# Side-chain edits in a nanobody against a Cytobacillus YpoC-like protein

A binder at this site has to cover exposed nonpolar side chains that lie among amides and charges of both signs. Burying the nonpolar groups is generally favourable, but their polar neighbours give up water in the process and need suitable partners. The surface is formed by helices and loops of a YpoC-like domain-containing protein from Cytobacillus, and the sequence used may be a single domain of it.

Target sequence: MNERLKRLQHPFFNNIQDQVGEFVPFYYERKLYQGIASEKPWEESERFIAMILKEWDQLKIRLKSAHQQRNKQEAEQLMVLGVALLVQYVYWLNEKPVSLDEQQIGDGLVHLPFNFADRLQFIMGQPALHLAFIQLIELINEVIKLDAKNRIRKKHSKQ

Starting nanobody (VHH) sequence: EVQLAESGGGLVEPGGSLRLSCAASGRTSSIVVYGWGRQAPGKQRELVATISSKGNPWYVDSVKGRFTISRDNAKNTVYLQMNSLKPEDTAVYYCNAFTLVSPDKLSSSWGQGTQVTVSS

Predicted starting complex, target first:
């Protein structure tokens, strides 16, 4: 049990439980790795990805405001949530539960934005930087495009 | 392209100190962030410390208060001062640079690494 939960241990996300927010990162993966029955977004992801994008739209407004006010502490806290949304989206698009104990986050996934590992590492190393926020916006937009392509392929395959 | 050359690794007793240096060459004007990563045997490589072009540092929690990153822009050199070293700091330490060629072309370069060993 504890060995499987190590798949969700990553220093960037250590304090996420203490943050204000409606979204609970990695909730479904935690249930899976605990052996508790729950929904599995990576098996039927469309509704859950729609929820991710709704949360991202709200978070983006808050991040924009935090940067306008030069509130670096708030920007950093919100970026932790934003990166969690991105990671969930990428893994669920690839039909896999999130695992953070890989060599690099996203390792072994087929559908990834260009330079995903490097760009994510940059964000995680300077999360309050405005450039990190721009990179997160671009990464999520790229995943949206990959998702659209993947949905076309899936419709073709089911026929 | 950016080339990175690390130096300053070695063997040190627990509680000791080391200073790592990294010289950058090539297209150094496009570097937006320098960093240091480390990889212990059997573990993933982790970012340890970064520093922006404006000198704003970031540290992973396990090294806060013990490690200090700094940069000398005139020499294109970044440093990692490591104090109060512990056996769990034993790893290969890699210099890292994030470059931005265009607004959506961020990439990283890594050095070859320098071994740091902390043991009695």
């Amino acid at each position: 049990m504890n060995e499987r939960l190590k798949r969700l241990q990553h220093p960037f996300f250590n304090n996420i439980q203490d943050q204000v927010g409606e979204f609970v990162p990695f909730y479904y993966e935690r249930k899976l790795y605990q052996g508790i029955a729950s929904e599995k977004p990576w098996e039927e992801s469309e509704r859950f990805i729609a929820m991710i994008l709704k949360e991202w739209d709200q978070l983006k407004i808050r991040l924009k405001s935090a940067h306008q006010q030069r509130n670096k502490q708030e920007a950093e806290q919100l970026m932790v949530l934003g990166v969690a949304l991105l990671v969930q989206y990428v893994y669920w698009l690839n039909e896999k539960p999130v695992s953070l104990d890989e060599q690099q986050i996203g390792d072994g996934l087929v559908h990834l934005p260009f330079n995903f590992a490097d760009r994510l590492q940059f964000i995680m190393g300077q999360p309050a930087l405005h450039l990190a926020f721009i990179q997160l916006i671009e990464l999520i937009n790229e995943v949206i495009k990959l998702d659209a392509k993947n949905r076309i392929r899936k419709k073709h395959s089911k026929q | 392209e950016v080339q990175l050359a690390e130096s300053g690794g070695g063997l040190v007793e627990p509680g000791g100190s080391l200073r790592l240096s990294c010289a950058a060459s090539g297209r150094t004007s496009s570097i937006v962030v320098y960093g240091w990563g480390r990889q212990a045997p059997g573990k993933q490589r982790e970012l340890v410390a970064t520093i922006s072009s404006k000198g704003n540092p970031w540290y992973v929690d396990s090294v806060k208060g013990r490690f200090t990153i700094s940069r000398d822009n005139a020499k294109n050199t970044v440093y990692l001062q490591m104090n109060s070293l512990k056996p769990e700091d034993t790893a290969v330490y890699y210099c890292n640079a994030f470059t931005l060629v265009s607004p959506d072309k961020l990439s990283s370069s890594w050095g070859q690494g320098t071994q740091v060993t902390v043991s009695s």

Residues are numbered sequentially along each chain, without an antibody numbering scheme. The structures and binding effects described here, however plausible, are computed predictions and have not been measured.

In the starting model, the binder's Val32 and Val33 (CDR1) and Phe98, Leu100 and Leu106 (CDR3) lie over the target's Phe122 and Leu131. CDR2 meets the target loop around Gln126, and framework Gln44 hydrogen-bonds to the backbone of the target's Asp101 and Glu102. Each design is made from, and compared with, the template, meaning the best design up to that point. Edits always refer to the binder.

## S52N, F98W and D104Q

With S52N in CDR2 and F98W and D104Q in CDR3, the nanobody is predicted to bind about as tightly as the starting template. Asn52 hydrogen-bonds to the target's Gln126, which serine only grazes. Gln104 rests on the target's Ile134, removing a negative charge from the vicinity of its Glu138. Trp98 keeps the contact with the target's Phe122 but gives up Gln121, and the binder's Val60 leaves the target's Pro11. Gains and losses may cancel, and the edits are not kept.

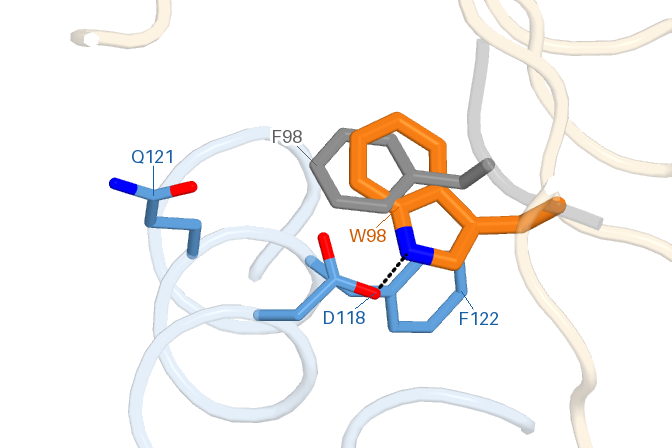
F98W beside the target's Asp118, Gln121 and Phe122, with the old side chain in gray, the new one in orange and target residues in blue. Each close-up shows one of several predicted models, with close polar atoms joined by dashes; the text follows the consensus of the predictions, so the two can differ.

## F98G

F98G is predicted to bind far more weakly. In the template, the Phe98 ring lies against the helix carrying the target's Gln121 and Phe122, whereas the glycine design cannot be placed reliably on the target. Removing the side chain probably empties a central part of the interface and may also loosen CDR3.

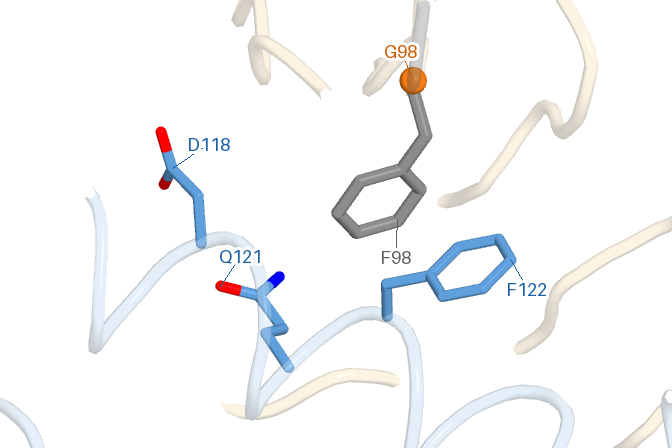
F98G laid onto the template's pose, with the target's Asp118, Gln121 and Phe122.

## P57V

The CDR2 edit P57V leaves predicted binding essentially unchanged. Proline and valine both only brush the target's Gln126, so the position appears peripheral. The neighbouring binder residue Asn56 gains a hydrogen bond to the target's Lys72 without evident benefit, and Pro57 stays.

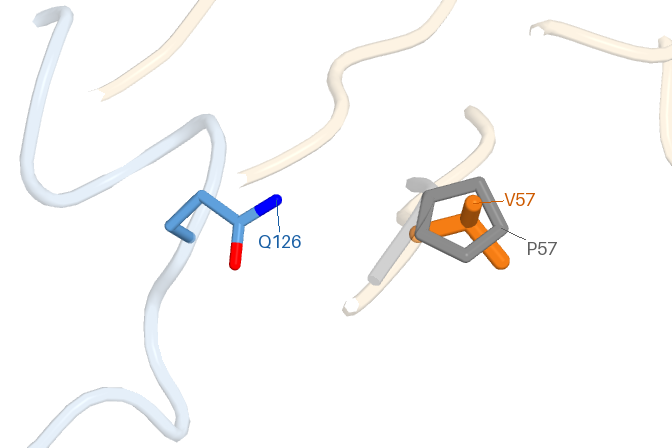
P57V next to the target's Gln126.

## F98Y

A design carrying F98Y is predicted to bind about as well as the template. The ring still meets the target's Phe122, and a hydrogen bond replaces the packing against Gln121, while the binder's Val60 again loses the target's Pro11. The shared aromatic ring probably matters more than the added hydroxyl. Phe98 is retained.

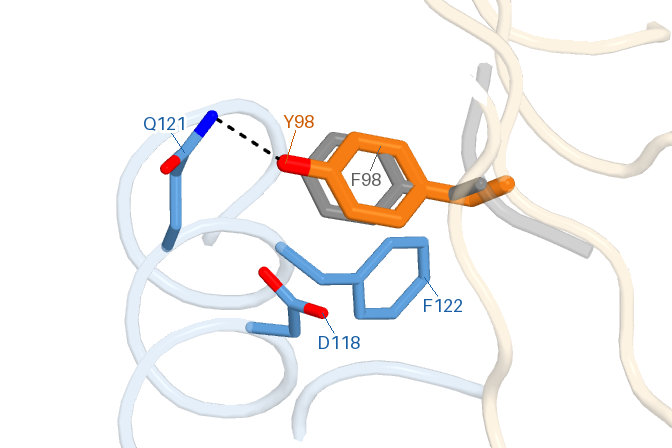
F98Y with the target's Asp118, Gln121 and Phe122.

## V32N, F98Y and S107N

Combining V32N, F98Y and S107N gives a design predicted to bind far more weakly, with no dependable binding geometry. Because F98Y alone is neutral, suspicion falls on the other edits or on the combination. Asn32 puts a polar amide where valine covers the target's Leu131, a plausible mismatch. Ser107 has only marginal contact with the target's Asn115 and Asp118, although an effect on loop shape cannot be excluded.

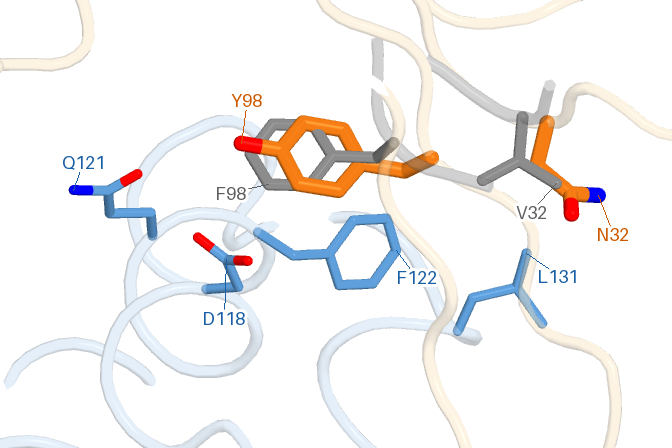
F98Y and V32N with the target's Asp118, Gln121, Phe122 and Leu131.

## V33L, T50I and S107D

Much weaker binding is predicted for V33L, T50I and S107D together, and the model settles on no trustworthy pose. Leu33 adds bulk where valine fits against the target's Phe122 and Gln126. Ile50 lacks the threonine hydroxyl that bonds to the target's Gly125 backbone and to Gln126. Asp107 would bring a negative charge near the target's Asp118. Any of these could contribute, and this design does not separate them.

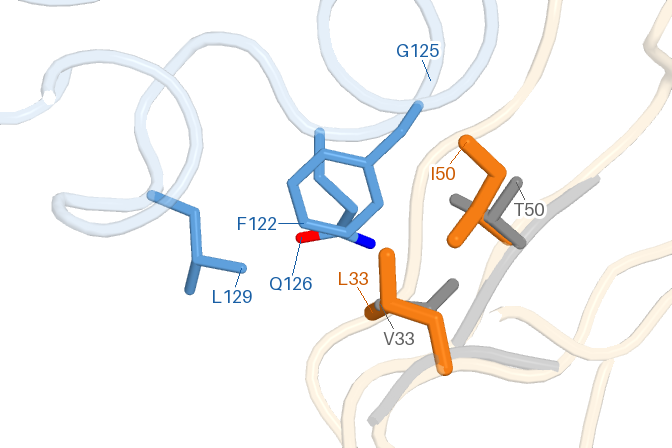
V33L and T50I laid onto the template's pose, with the target's Phe122, Gly125, Gln126 and Leu129.

## V32I, F98H and L106Y

The design with V32I, F98H and L106Y is predicted to bind far more weakly, and its position on the target is uncertain. Ile32 enlarges the residue facing the target's Leu131, and His98 offers a smaller, more polar ring to Phe122. Tyr106 replaces a leucine that sits against the target's Arg119 and Phe122. Changing size and polarity across this patch may spoil its fit, but no single edit can be blamed.

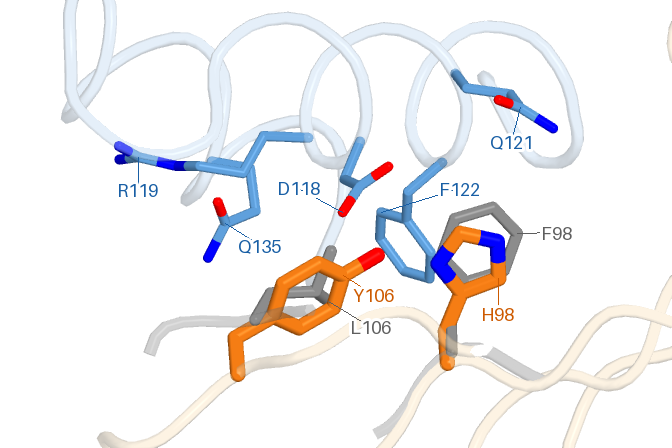
L106Y and F98H laid onto the template's pose, with the target's Asp118, Arg119, Gln121, Phe122 and Gln135.

## S108A

S108A, in CDR3, is predicted to bind far more tightly. Ser108 hydrogen-bonds to the target's Asp118 through both its backbone and its side chain. Alanine keeps the backbone bond and sets a methyl group against the aspartate, while the binder's Val60 loses its contact with the target's Pro11.

These contacts do not readily explain so large a gain. The hydroxyl may repay too little of the cost of shedding water, or alanine may better suit the local backbone. This design becomes the template. In its model, the binder's Leu106 also reaches the target's Gln135, and the binder's Leu100 only skims Leu131 and Gln135.

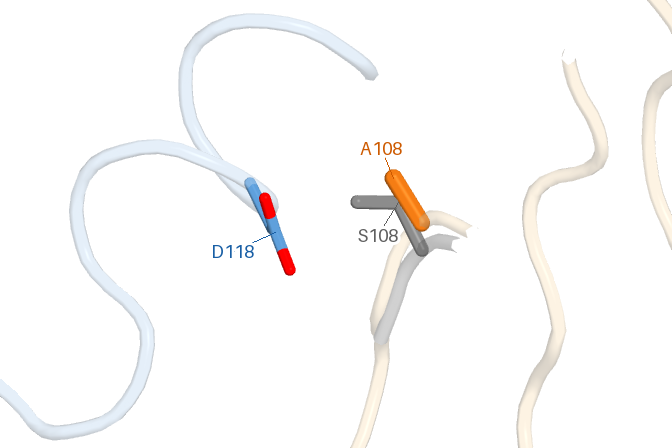
S108A beside the target's Asp118.

## S107L

On the Ala108 template, S107L is predicted to bind more weakly. Leucine, like serine, hardly engages the target's Asn115 and Asp118, so its nonpolar surface finds no real partner. The adjacent binder residue Leu106 loses its contact with the target's Gln135, suggesting an indirect effect on the loop. The edit is dropped.

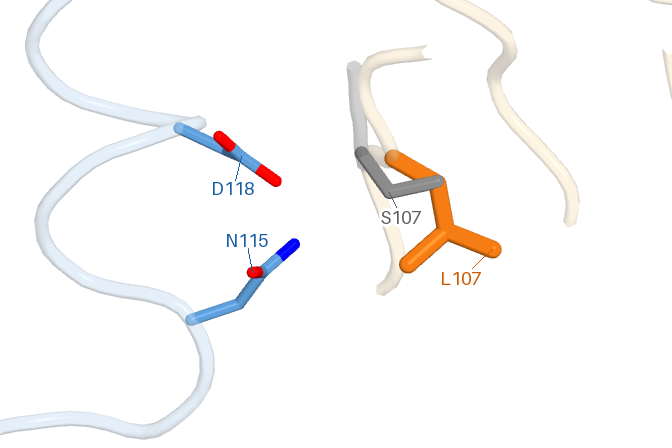
S107L near the target's Asn115 and Asp118.

## L100F

Weaker binding is predicted for L100F. The phenylalanine sits against the target's Leu131, which the binder's leucine only skims, so the contacts alone would suggest a gain. The rigid ring may be awkward to accommodate within CDR3, and the template keeps its leucine.

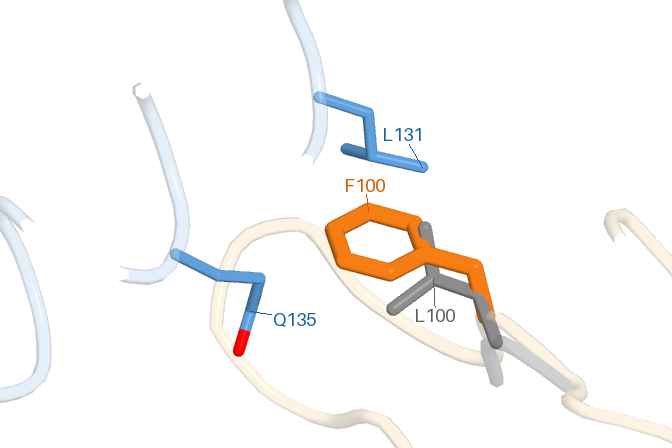
L100F with the target's Leu131 and Gln135.

## T50I, L106R and A108W

Together, T50I, L106R and A108W are predicted to bind more weakly, and in a different pose. Ile50 leaves the target's Gly125 and Gln126 for Arg47, and Trp108 leaves Asp118 for Ala50. Arg106, away from the target's Phe122, forms a salt bridge with Asp57 and touches Ile144, but also lies near the like-charged Lys60. The relocation suggests that this combination fits the original site poorly, and the new contacts do not appear to compensate.

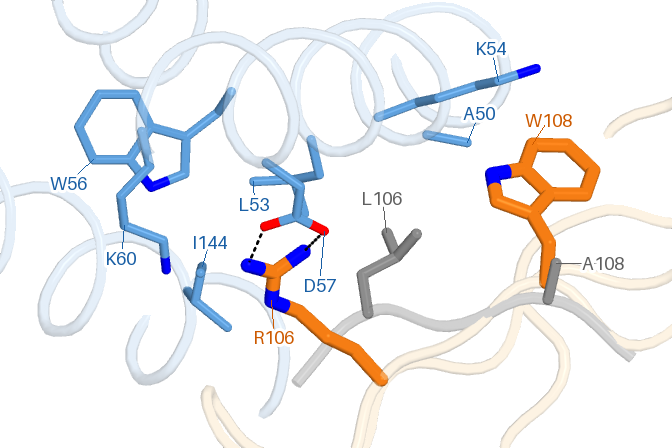
L106R and A108W, with the template laid onto the new pose, among target residues including Ala50, Asp57, Lys60 and Ile144.

## V32L

The conservative edit V32L yields a design predicted to bind far more weakly. Both side chains contact the target's Leu131, so a lost contact does not account for the result. Leucine is longer and branches further from the backbone, and the position may need valine's compact shape. That reading also fits the earlier poor predictions with Asn32 and Ile32, although those came with other edits.

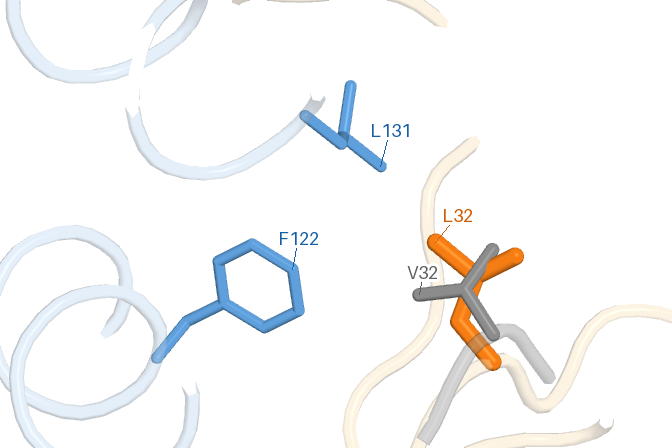
V32L with the target's Phe122 and Leu131.

## T50L

T50L is predicted to bind much more weakly. Leucine still touches the target's Gly125 but cannot reproduce threonine's hydrogen bonds to that residue's backbone and to Gln126. The pose shifts, so that the binder's Gln44 and Leu106 lose their bonds to the target's Asp101 and Asn115, respectively, and its Phe98 leaves Gln121. A new backbone bond from the binder's Asp104 to the target's Gln135 does not offset this. A small hydroxyl-bearing residue at position 50 probably helps hold the interface in register, consistent with both Ile50 designs.

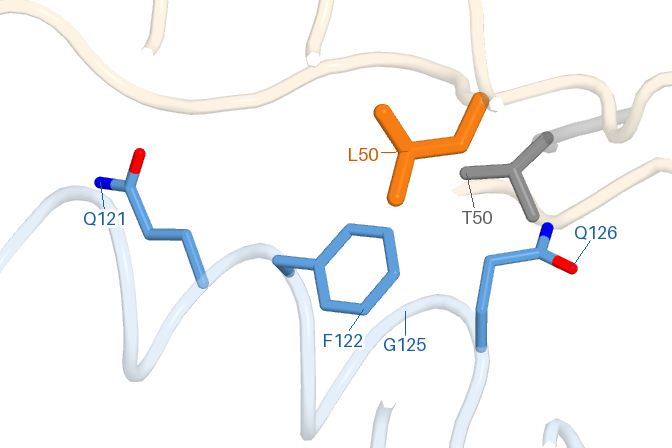
T50L with the target's Gln121, Phe122, Gly125 and Gln126.

## L100Y

With L100Y, the nanobody is predicted to bind far more weakly. Tyrosine makes only glancing contact with the target's Leu131 and loses leucine's slight contact with Gln135. So small a change does not explain the size of the drop. Taken with L100F, it suggests that an aromatic ring suits this position poorly.

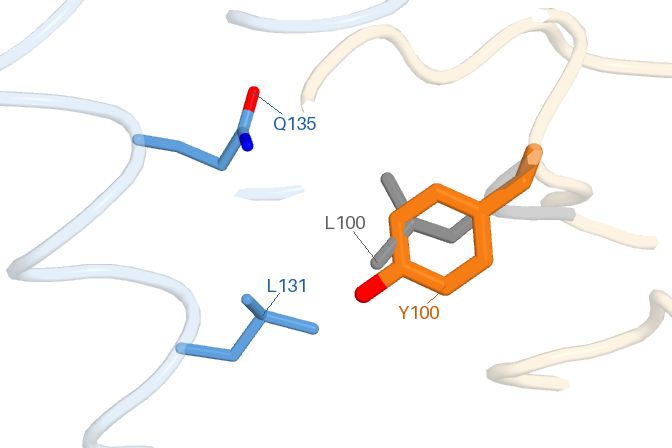
L100Y near the target's Leu131 and Gln135.

## N56D, W58R and L106I

The design combining N56D and W58R in CDR2 with L106I in CDR3 is predicted to bind more tightly. Asp56 keeps the backbone bond to the target's Gln126 and adds a salt bridge with Lys72. Trp58 lies on the target's Gly125 and Pro127, whereas Arg58 stretches along Gln126 and Pro127, hydrogen-bonds to the Met124 backbone and forms a salt bridge with Glu76. The binder's Thr50 also sits more snugly against the target's Gln126.

Ile106 retains the target's Phe122 and Gln135 but gives up Arg119 and the backbone bond to Asn115. Charge pairing in CDR2 is a plausible source of the gain, though no edit is tested alone. All three are carried into the new template.

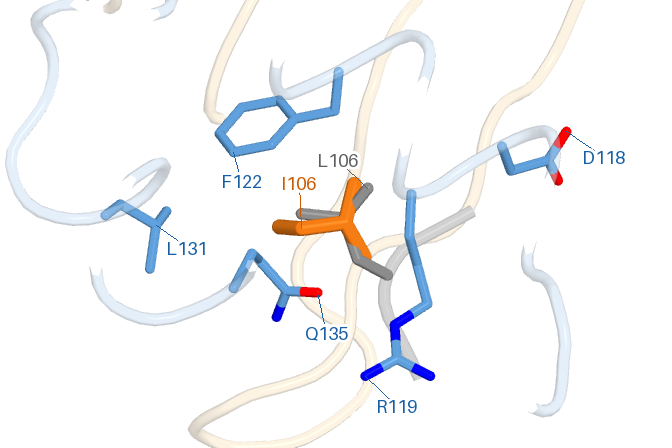
L106I with the target's Asp118, Arg119, Phe122, Leu131 and Gln135.

## S107L on the Ile106 template

In this background, S107L is predicted to bind about as tightly as the template. Contact with the target's Asn115 and Asp118 is again minimal before and after the edit. This time the neighbouring binder residue keeps its hold on the target's Gln135, so the earlier penalty may depend on context. Ser107 stays.

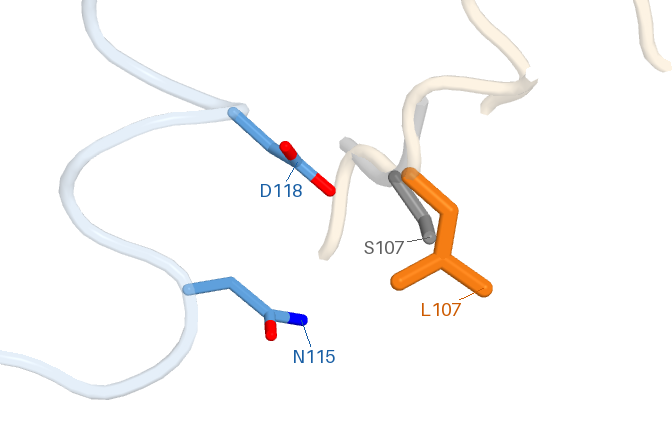
S107L on the Ile106 template, near the target's Asn115 and Asp118.

## S53N, K54E and K105Y

No appreciable change in binding is predicted for S53N and K54E in CDR2 together with K105Y in CDR3. Position 53 has no stable target contact as either residue. Glu54 forms a salt bridge with the target's Lys72, where lysine has no lasting partner. Lys105 only grazes the target's Gln135, while Tyr105 lies against Phe114, Asn115 and Arg119 and hydrogen-bonds to Asn115. These added contacts may be worth little because they are peripheral, and because the binder's Asp56 already pairs with the target's Lys72. The edits are not adopted.

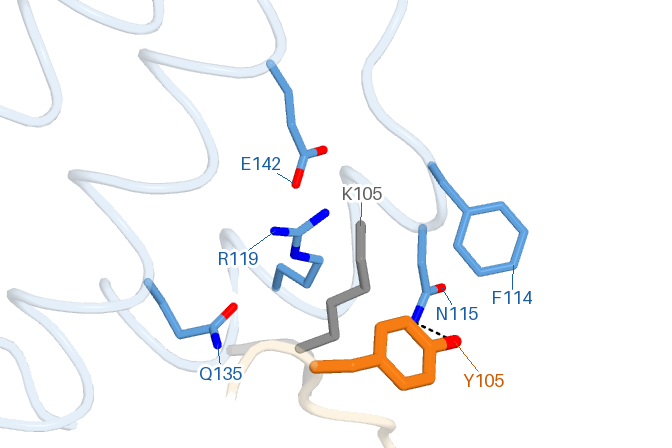
K105Y with the target's Phe114, Asn115, Arg119, Gln135 and Glu142.

## The final design: N56D, W58R, L106I and S108A

The best design overall carries N56D, W58R, L106I and S108A. It is predicted to bind far more tightly than the starting nanobody, and its interface is modelled with confidence.

Final sequence: EVQLAESGGGLVEPGGSLRLSCAASGRTSSIVVYGWGRQAPGKQRELVATISSKGDPRYVDSVKGRFTISRDNAKNTVYLQMNSLKPEDTAVYYCNAFTLVSPDKISASWGQGTQVTVSS

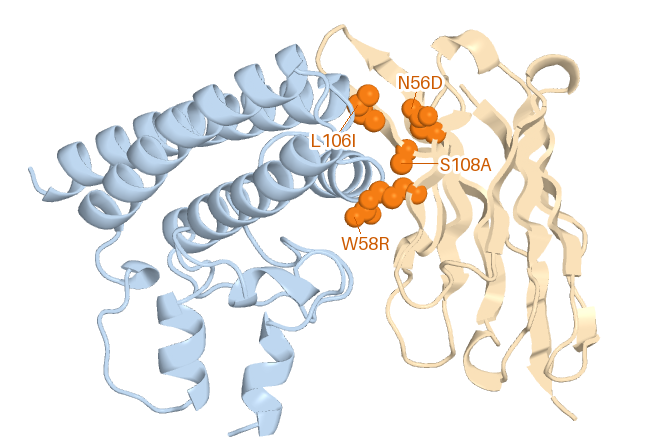
The final complex, with the target in pale blue, the binder in pale orange and the side chains that differ from the start as orange spheres.

## What the predictions favor at this site

Over the target's Phe122 and Leu131, the predictions favor closely fitted nonpolar side chains: valine at binder positions 32 and 33, leucine or isoleucine at 106, and an aromatic ring at 98. Phenylalanine and tyrosine serve equally at 98. Opposite the target's Asp118, alanine at 108 gives the clearest single-edit gain, with its backbone hydrogen bond intact.

Around the target's Gly125 and Gln126, the models favor the small, hydrogen-bonding Thr50. The binder's Asp56 and Arg58 complement the target's Lys72 and Glu76, although their benefit is seen only together with Ile106. Framework residues Gln44 and Leu47, never edited, extend the interface to the target's Asp101–Gln103 loop and Gln121, respectively.

The predictions argue against removing the ring at binder position 98, placing leucine at 32 or 50, and introducing phenylalanine or tyrosine at 100. Leucine at 107 is neutral at best, and extra peripheral contacts bring no computed gain in the combinations tried. At this site, side-chain shape and well-placed polar partners appear to count for more than added bulk.